A short helix near the start of the chain, the loop that follows it and a neighbouring patch of charged residues make up the surface this binder covers. They belong to a CdiI immunity protein domain-containing protein from Nocardioides, and the sequence here may be just one domain of it. The binder is a helical miniprotein of 94 residues. Every structure and binding effect below is computed, and nothing has been measured.

Target sequence: MEAVKYLMGAYFHQDWDIDGGLVSDTVSAFLRERRELVMATVDQIGALLEVDLPEGGLDAQLEEWGCQYYAGETDDAYRAWLKDIRDQMRSFLSTSAAS

Starting binder: SETAERVAEKLEELYKIKNKAGINNRRLISLVKSIWRIAALYIYFGSVEEEDVEEVREDIKELKEVLKKIEEFRDIYDELVYELERLYEVLVNQ

Predicted complex (target, then binder):
């Protein structure tokens, strides 16, 4: 999970919203990382979403990795947030693929 | 890397002081986040690019100048700068 840990600790840590306040702005900054890292992050978010955790376990895990973003009161809010982030990354990867 | 983790810890201490004092200096925040990102790359992936090594060198230089002007950071300055310069040496010799 190192790529997800890096995303949380480096991009969604304190003052994550200082430059515009949108999650999509923060993800756009992350998309400037190496393509291999972005691809790994997509895969690891997918793996994280499949982990069977007790309620609150996903929020706690993300917070332990440095996440300061508040998605909502439930882990389902954090799952929806992670899916949205992954969708933005997938869209970038599909439109930036060199042919 | 114990050095990169100590840098991350010192930057957390800086942030606690910043928040307690109500300091919202955008240049300070940008420099801290830039160094933090590079430290995190090394912590989680064990290497950084030469471009990142050069970037952290400039970030440290600029952060030192900013920190000298803010009294609230005086007590942590020497230890923070020591760890930052150690991080640079580690990255150069990776």
């Amino acid at each position: 999970m190192e790529a997800v840990k890096y995303l949380m600790g480096a991009y969604f840590h304190q003052d994550w919203d200082i430059d515009g306040g949108l999650v999509s702005d923060t993800v756009s900054a992350f998309l400037r990382e190496r393509r291999e890292l972005v691809m790994a992050t997509v895969d690891q978010i997918g793996a994280l979403l499949e982990v069977d955790l007790p309620e609150g376990g996903l929020d706690a895990q993300l917070e332990e990795w440095g996440c300061q973003y508040y998605a909502g009161e439930t882990d389902d809010a954090y799952r929806a947030w992670l899916k949205d982030i992954r969708d933005q990354m997938r869209s970038f990867l599909s439109t930036s693929a060199a042919s | 890397s114990e050095t990169a983790e100590r840098v991350a810890e010192k930057l957390e201490e800086l942030y606690k002081i910043k928040n307690k004092a109500g300091i919202n200096n955008r240049r300070l925040i940008s420099l801290v986040k830039s160094i933090w990102r590079i430290a995190a790359l090394y912590i989680y992936f064990g290497s950084v690019e030469e471009e990142d090594v050069e970037e952290v060198r400039e970030d440290i230089k600029e952060l030192k100048e900013v920190l000298k002007k803010i009294e609230e950071f005086r007590d942590i300055y020497d230890e923070l700068v020591y760890e930052l310069e150690r991080l640079y040496e580690v990255l150069v010799n990776q």

The binder's second helix supplies most of the contacts, running from the target's I18 past Y6 to L37. Its first helix meets the target loop at H13, Q14 and D15. Each candidate makes a swap or two in the baseline, the best design so far.

What happens with Y15→Q and Y44→M together? In the first helix, Y15 rests against the target's Q14 and D15 and hydrogen bonds to D15. In the second, Y44 lies against the target's E2, K5 and Y6. The modelled interaction gets weaker, and the starting design remains the baseline. This candidate cannot be placed reliably on the target, so its contacts are unknown. Removing two aromatic rings may cost too much packing surface, though neither swap can be blamed individually.

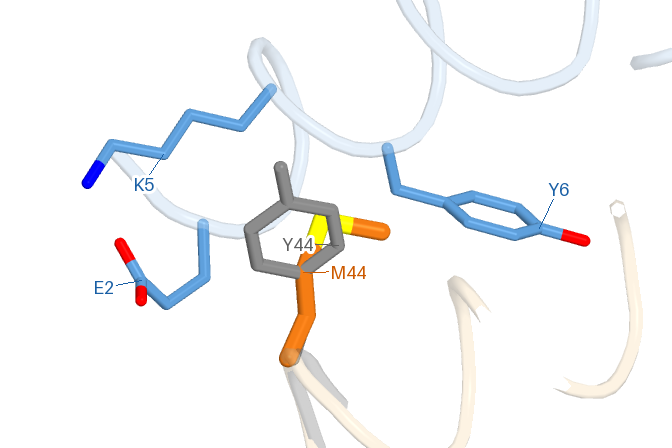
Y44→M near the target's E2, K5 and Y6, with the candidate overlaid on the earlier pose, the old side chain in gray, the new one in orange and target residues in blue. Dashes in these pictures mark polar contacts in a single prediction; some don't hold up in repeat predictions, and the text doesn't count them.

What does L41→K do to a second-helix position that leans on the target's Y6? It makes the modelled interaction stronger, and the candidate becomes the baseline. The lysine still touches Y6 and adds a salt bridge to the target's E33, although the binder's N19 loses its hydrogen bond to the target's Q14. Lysine probably suits this spot because its carbon chain can do leucine's packing while its charged tip reaches the acid.

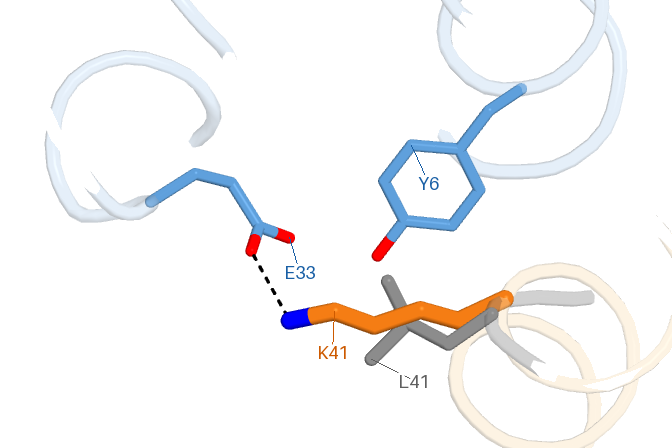
L41→K beside the target's Y6 and E33.

How about R37→K with Y44→H? R37 lies across the target's Y6, A10 and Y11, with a hydrogen bond to Y6 and a salt bridge to E33, while Y44 currently touches the target's K5 and Y6. The modelled interaction stays about the same, so neither swap is kept. K37 preserves the packing but loses both polar links. H44 keeps its neighbours and adds a hydrogen bond to the target's E2. Gains and losses may cancel, or both swaps may simply be mild.

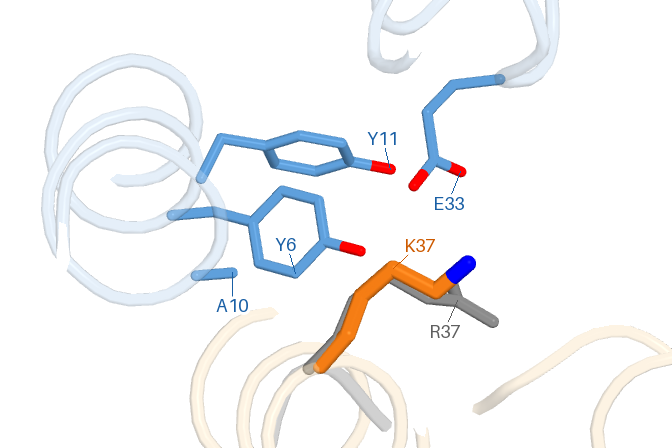
R37→K among the target's Y6, A10, Y11 and E33.

Does K33→N make a difference? This second-helix lysine lies along the target's D15 and I18 and hydrogen bonds to the D15 backbone. There is little change in the modelled interaction, and K33 stays. Asparagine keeps the backbone bond without the packing. Nearby, the binder's Y15 shifts from the target's D15 to H13, its N19 regains the bond to Q14, and its R26 loses one to the I18 backbone. The contacts along this loop seem able to rearrange at little cost.

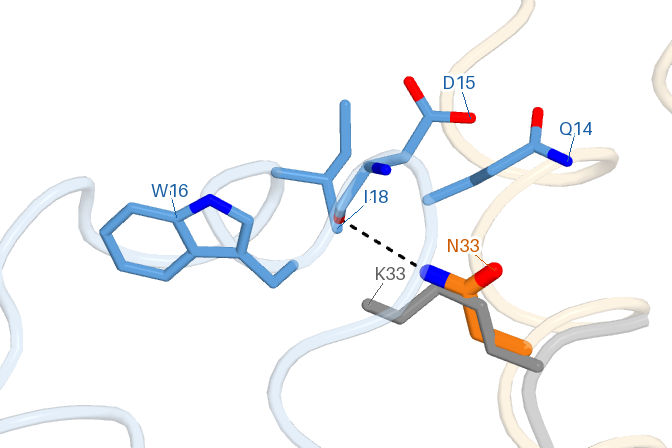
K33→N with the target's Q14, D15, W16 and I18.

What comes of E51→Y, at a third-helix position with no lasting target contact? The modelled interaction holds level, and the baseline is unchanged. The tyrosine only grazes the target's E33 and R34, probably too lightly to matter.

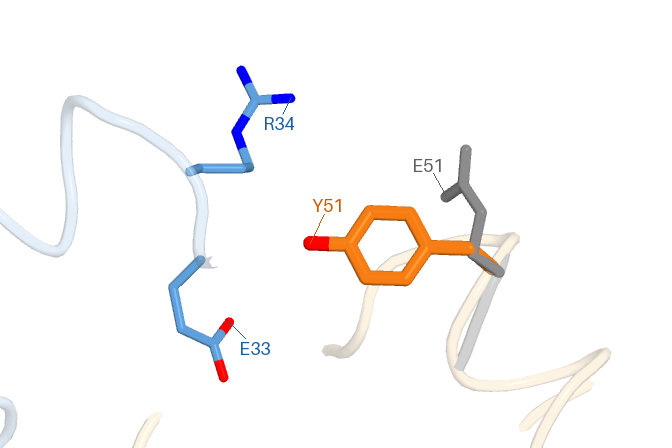
E51→Y near the target's E33 and R34.

And W36→R, in the second helix? The tryptophan sits against the target's H13 and hydrogen bonds to the backbone of its G9. Here the modelled interaction gets stronger, and R36 joins K41 in the baseline. Arginine keeps the H13 contact and drops the G9 bond, while the binder's E12 gains a hydrogen bond to H13. A flexible polar side chain may fit beside this loop more easily than a bulky, rigid ring.

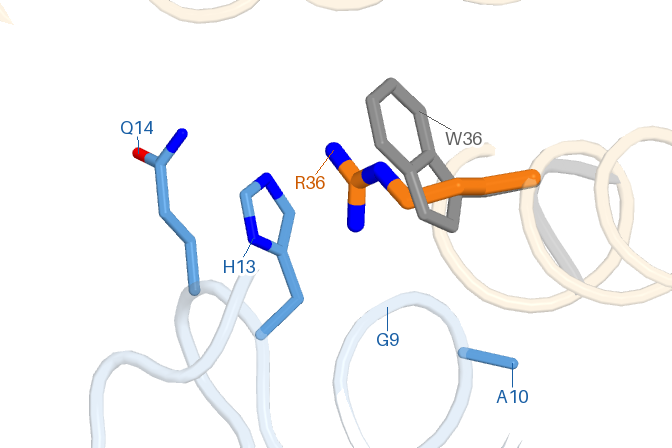
W36→R beside the target's G9, A10, H13 and Q14.

Where does R37→I lead? In this baseline the arginine touches the target's Y6, A10 and Y11 and pairs with its E33. The modelled interaction becomes far weaker, and the swap is dropped. Isoleucine reaches A10 and Y11 but neither Y6 nor E33. Elsewhere, the binder's K33 trades its bond to the target's D15 backbone for a salt bridge to D19, its R36 bonds to the Q14 backbone, and its Y44 leaves E2. Since the earlier lysine candidate gets by without the salt bridge, the likely problem is the loss of reach to Y6, of positive charge in this area, or both.

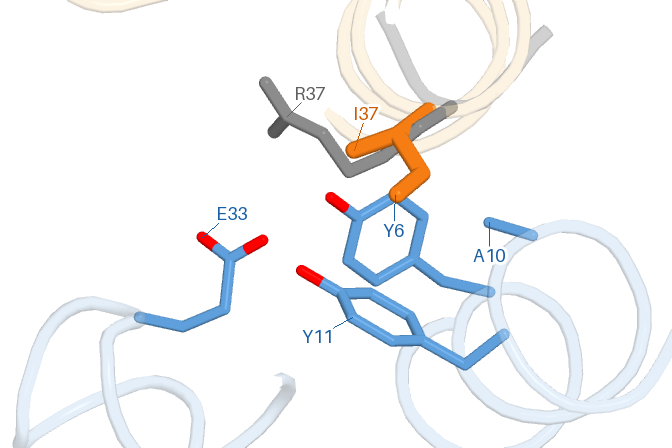
R37→I with the target's Y6, A10, Y11 and E33.

What about D52→E, which lengthens a third-helix acid that has no regular partner on the target? A stronger modelled interaction results, and E52 is carried forward. The glutamate ends up near the target's E33, where like charges would ordinarily repel, and the binder's E12 gains packing against the target's H13. These contacts do not readily explain the improvement.

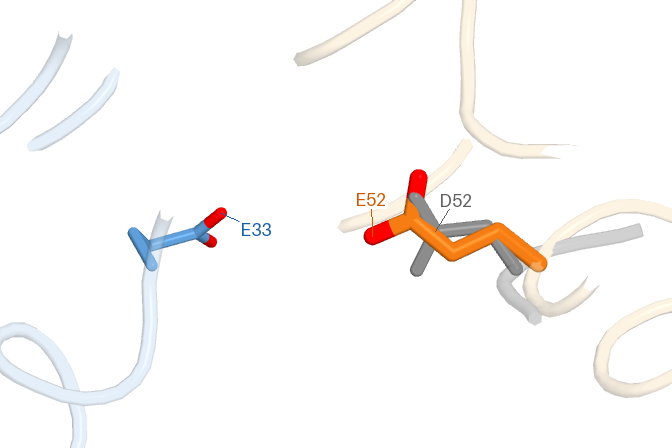
D52→E near the target's E33.

How do R36→Q and A40→S fare as a pair? R36 now touches the target's H13 and bonds to its Q14 backbone, and A40, a helical turn along, touches the target's Y6. The modelled interaction gets much weaker, so both swaps are discarded. Q36 hardly reaches H13, and the binder's E12 stops packing there too, while S40 still meets Y6. A looser hold on H13 could be responsible, as could a polar hydroxyl pressed against an aromatic ring. This candidate cannot separate the two.

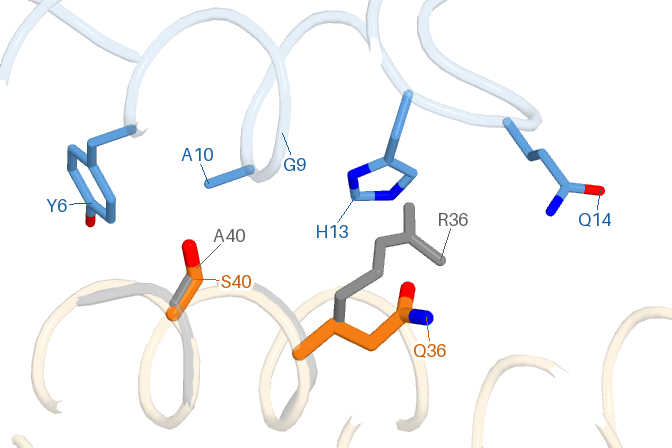
R36→Q and A40→S with the target's Y6, G9, A10, H13 and Q14.

What if R37→Y is combined with F45→I? R37 spans the target's Y6, A10 and Y11, with polar links to Y6 and E33. At the end of the same helix, F45 covers the target's E2, A3, Y6 and L37. This pair weakens the modelled interaction sharply, and the baseline stands. No trustworthy bound arrangement emerges, so there are no new contacts to read. Losing the long, positive side chain at 37 is a plausible cause, given R37→I, but F45→I may contribute.

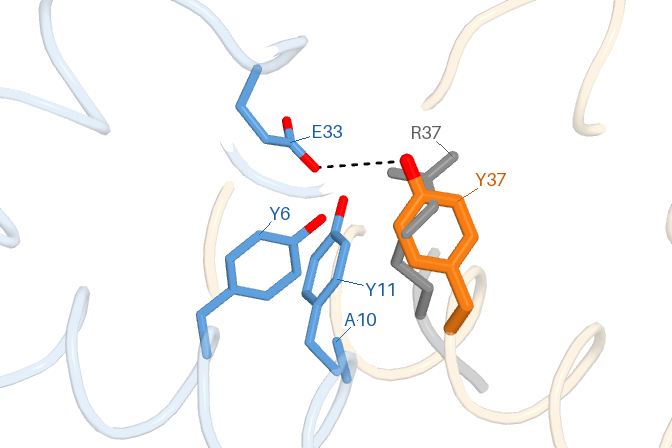
R37→Y with the target's Y6, A10, Y11 and E33.

Does I76→V, at a fourth-helix position without a steady target contact, have any effect? The modelled interaction is essentially unchanged, and I76 remains. Valine makes no steady contact either, so trimming a carbon here probably goes unnoticed at the interface.

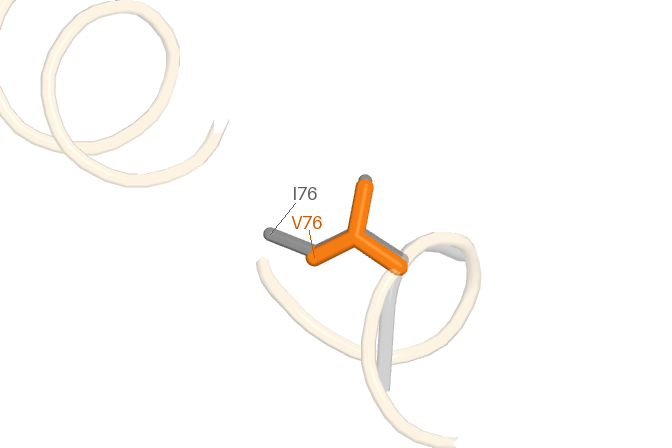
I76→V, with no target residue close enough to be drawn.

What follows from S30→L and A40→L, both in the second helix? S30 has no consistent contact, and A40 touches only the target's Y6. The modelled interaction grows stronger, and both leucines enter the baseline. L30 settles against the target's I18, and L40 spreads over its Y6, G9 and A10. The binder's R36 also gains a hydrogen bond to the G9 backbone. Each leucine plausibly buries more nonpolar surface, with the target's small glycine and alanine leaving room for L40, but the credit belongs to the pair.

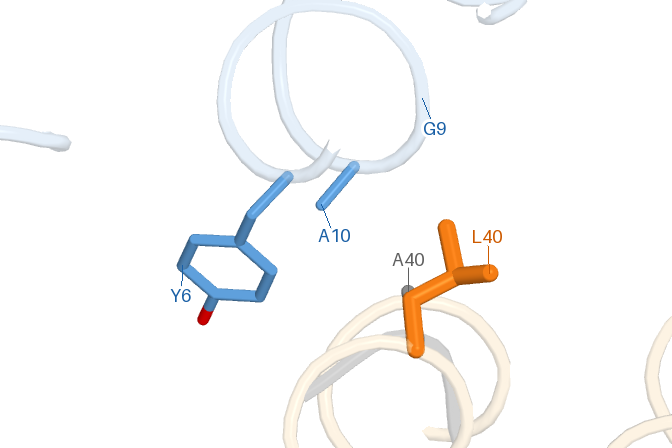
A40→L against the target's Y6, G9 and A10.

How does F45→W play out, enlarging the ring that covers the target's E2, A3, Y6 and L37? It leaves the modelled interaction about where it was, and F45 is retained. Tryptophan keeps L37 but exchanges the other partners for the target's E36 and A40. It appears to trade one patch for another of similar value.

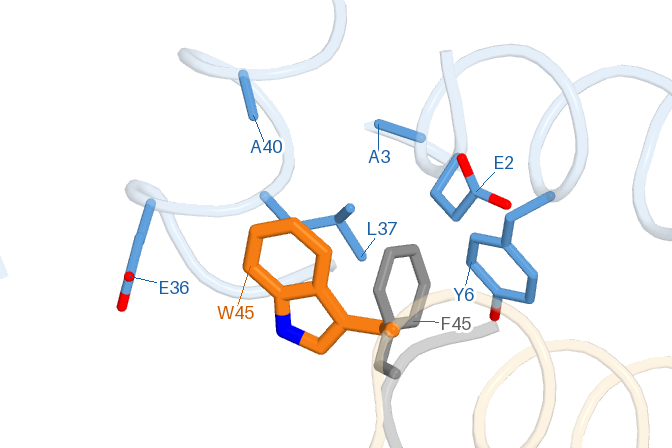
F45→W with the target's E2, A3, Y6, E36, L37 and A40.

What does R37→I do in the present baseline? The arginine still lies over the target's Y6, A10 and Y11, bonding to Y6 and pairing with E33. The modelled interaction gets weaker, and R37 stays. Isoleucine again touches only A10 and Y11. The binder's K18 and K33 form salt bridges to the target's D15 and D19 respectively, while K33 gives up its D15 backbone bond and its I18 contact. Those new pairs apparently cannot make up for a short, uncharged side chain at 37.

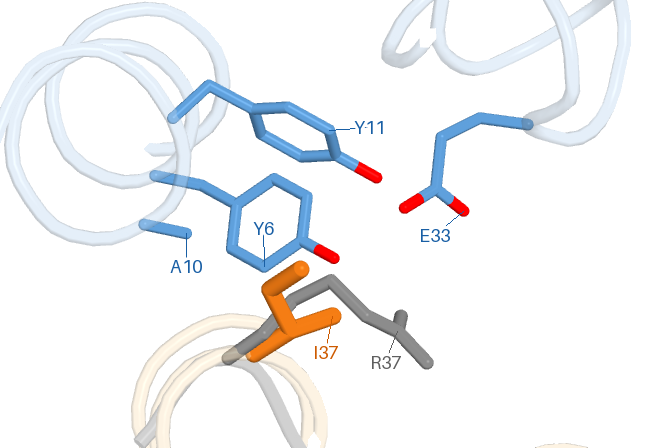
R37→I beside the target's Y6, A10, Y11 and E33.

What is the effect of Y15→N alongside F45→V? Y15 rests on the target's Q14 and D15 and bonds to D15, while F45 covers the target's E2, A3, Y6 and L37. The modelled interaction comes out much the same, and neither swap is adopted. N15 touches only Q14, and V45 keeps Y6 and L37. The binder's K18 gains a salt bridge to D15, perhaps offsetting some of the loss, and its K33 leaves the target's I18. Neither ring seems essential in this setting.

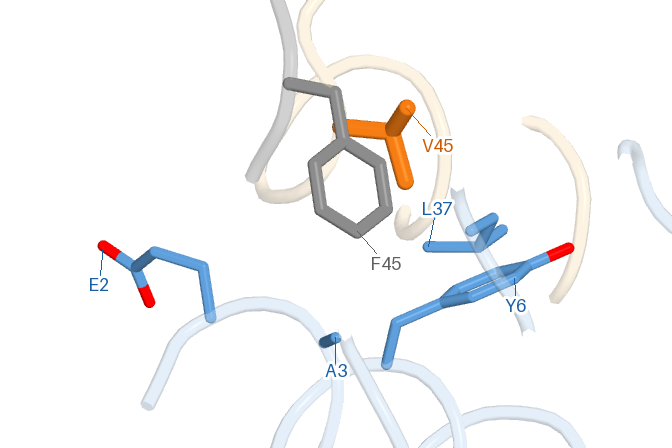
F45→V with the target's E2, A3, Y6 and L37.

How does the design respond to R36→N? The arginine touches the target's H13 and hydrogen bonds to its G9 backbone. No real shift appears in the modelled interaction, so the baseline keeps R36. Asparagine holds the G9 bond without packing against H13. Positive charge therefore looks optional here, at least with L40 present, and the earlier gain may owe more to removing tryptophan.

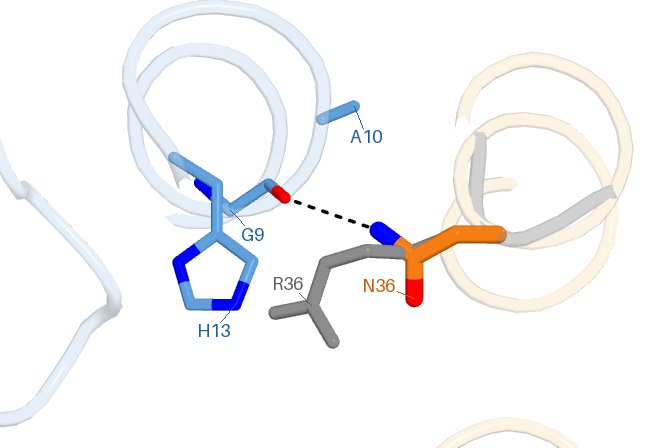
R36→N near the target's G9, A10 and H13.

And what of I29→Q, where the second helix meets the target's D15 and I18? The modelled interaction is about as strong as before, and I29 stays. Glutamine keeps both contacts and adds a hydrogen bond to D15, while the binder's R26 gains one to the I18 backbone. However, the binder's Y15 lets go of D15, and its K33 no longer touches I18. The exchanges probably balance out.

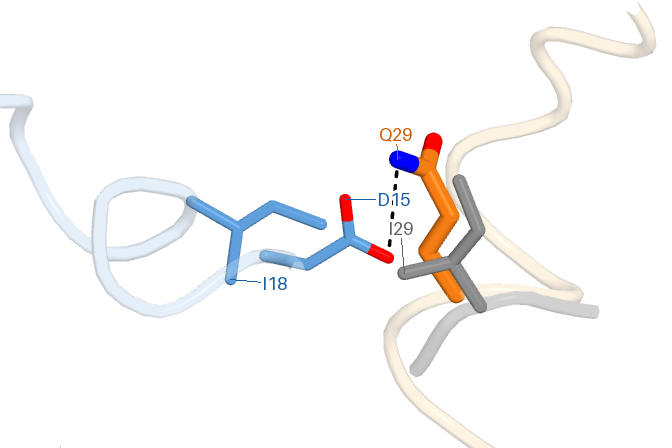
I29→Q beside the target's D15 and I18.

The best design overall carries S30→L, W36→R, A40→L, L41→K and D52→E. Its modelled interaction is far stronger than the starting design's, and its interface is predicted with confidence.

Final binder: SETAERVAEKLEELYKIKNKAGINNRRLILLVKSIRRIALKYIYFGSVEEEEVEEVREDIKELKEVLKKIEEFRDIYDELVYELERLYEVLVNQ

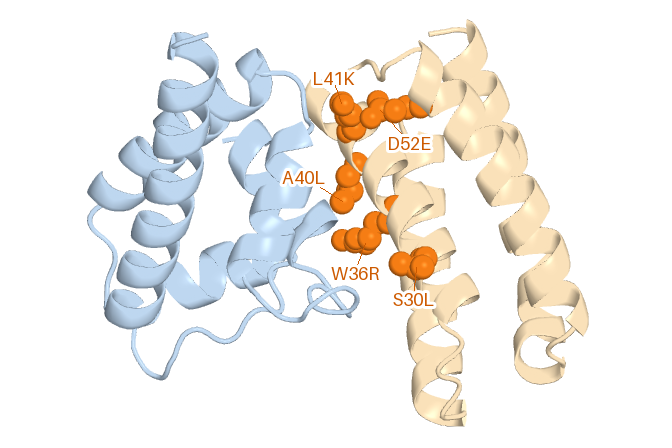
The whole final complex, with the target in pale blue, the binder in pale orange and side chains that differ from the start as orange spheres.

The predictions favor a binder whose second helix surrounds the target's Y6 and brings positive charge toward its E33. Binder position 37 calls for a long, positive side chain that reaches Y6, A10 and Y11, and position 41 does better with lysine than leucine. Leucines at 30 and 40 are favored as a pair, covering the target's I18 and its Y6, G9 and A10 patch. Position 36 suits arginine or, in the later baseline, asparagine. Glutamate is preferred to aspartate at 52, for reasons that remain unclear.

Around that core, binder positions 15, 29, 33, 44 and 45 make contacts, but each accepts a substitute in at least one candidate. The clearest thing to avoid is isoleucine at 37. The predictions also disfavor three pairs whose members are not tested alone: R37→Y with F45→I, R36→Q with A40→S, and Y15→Q with Y44→M.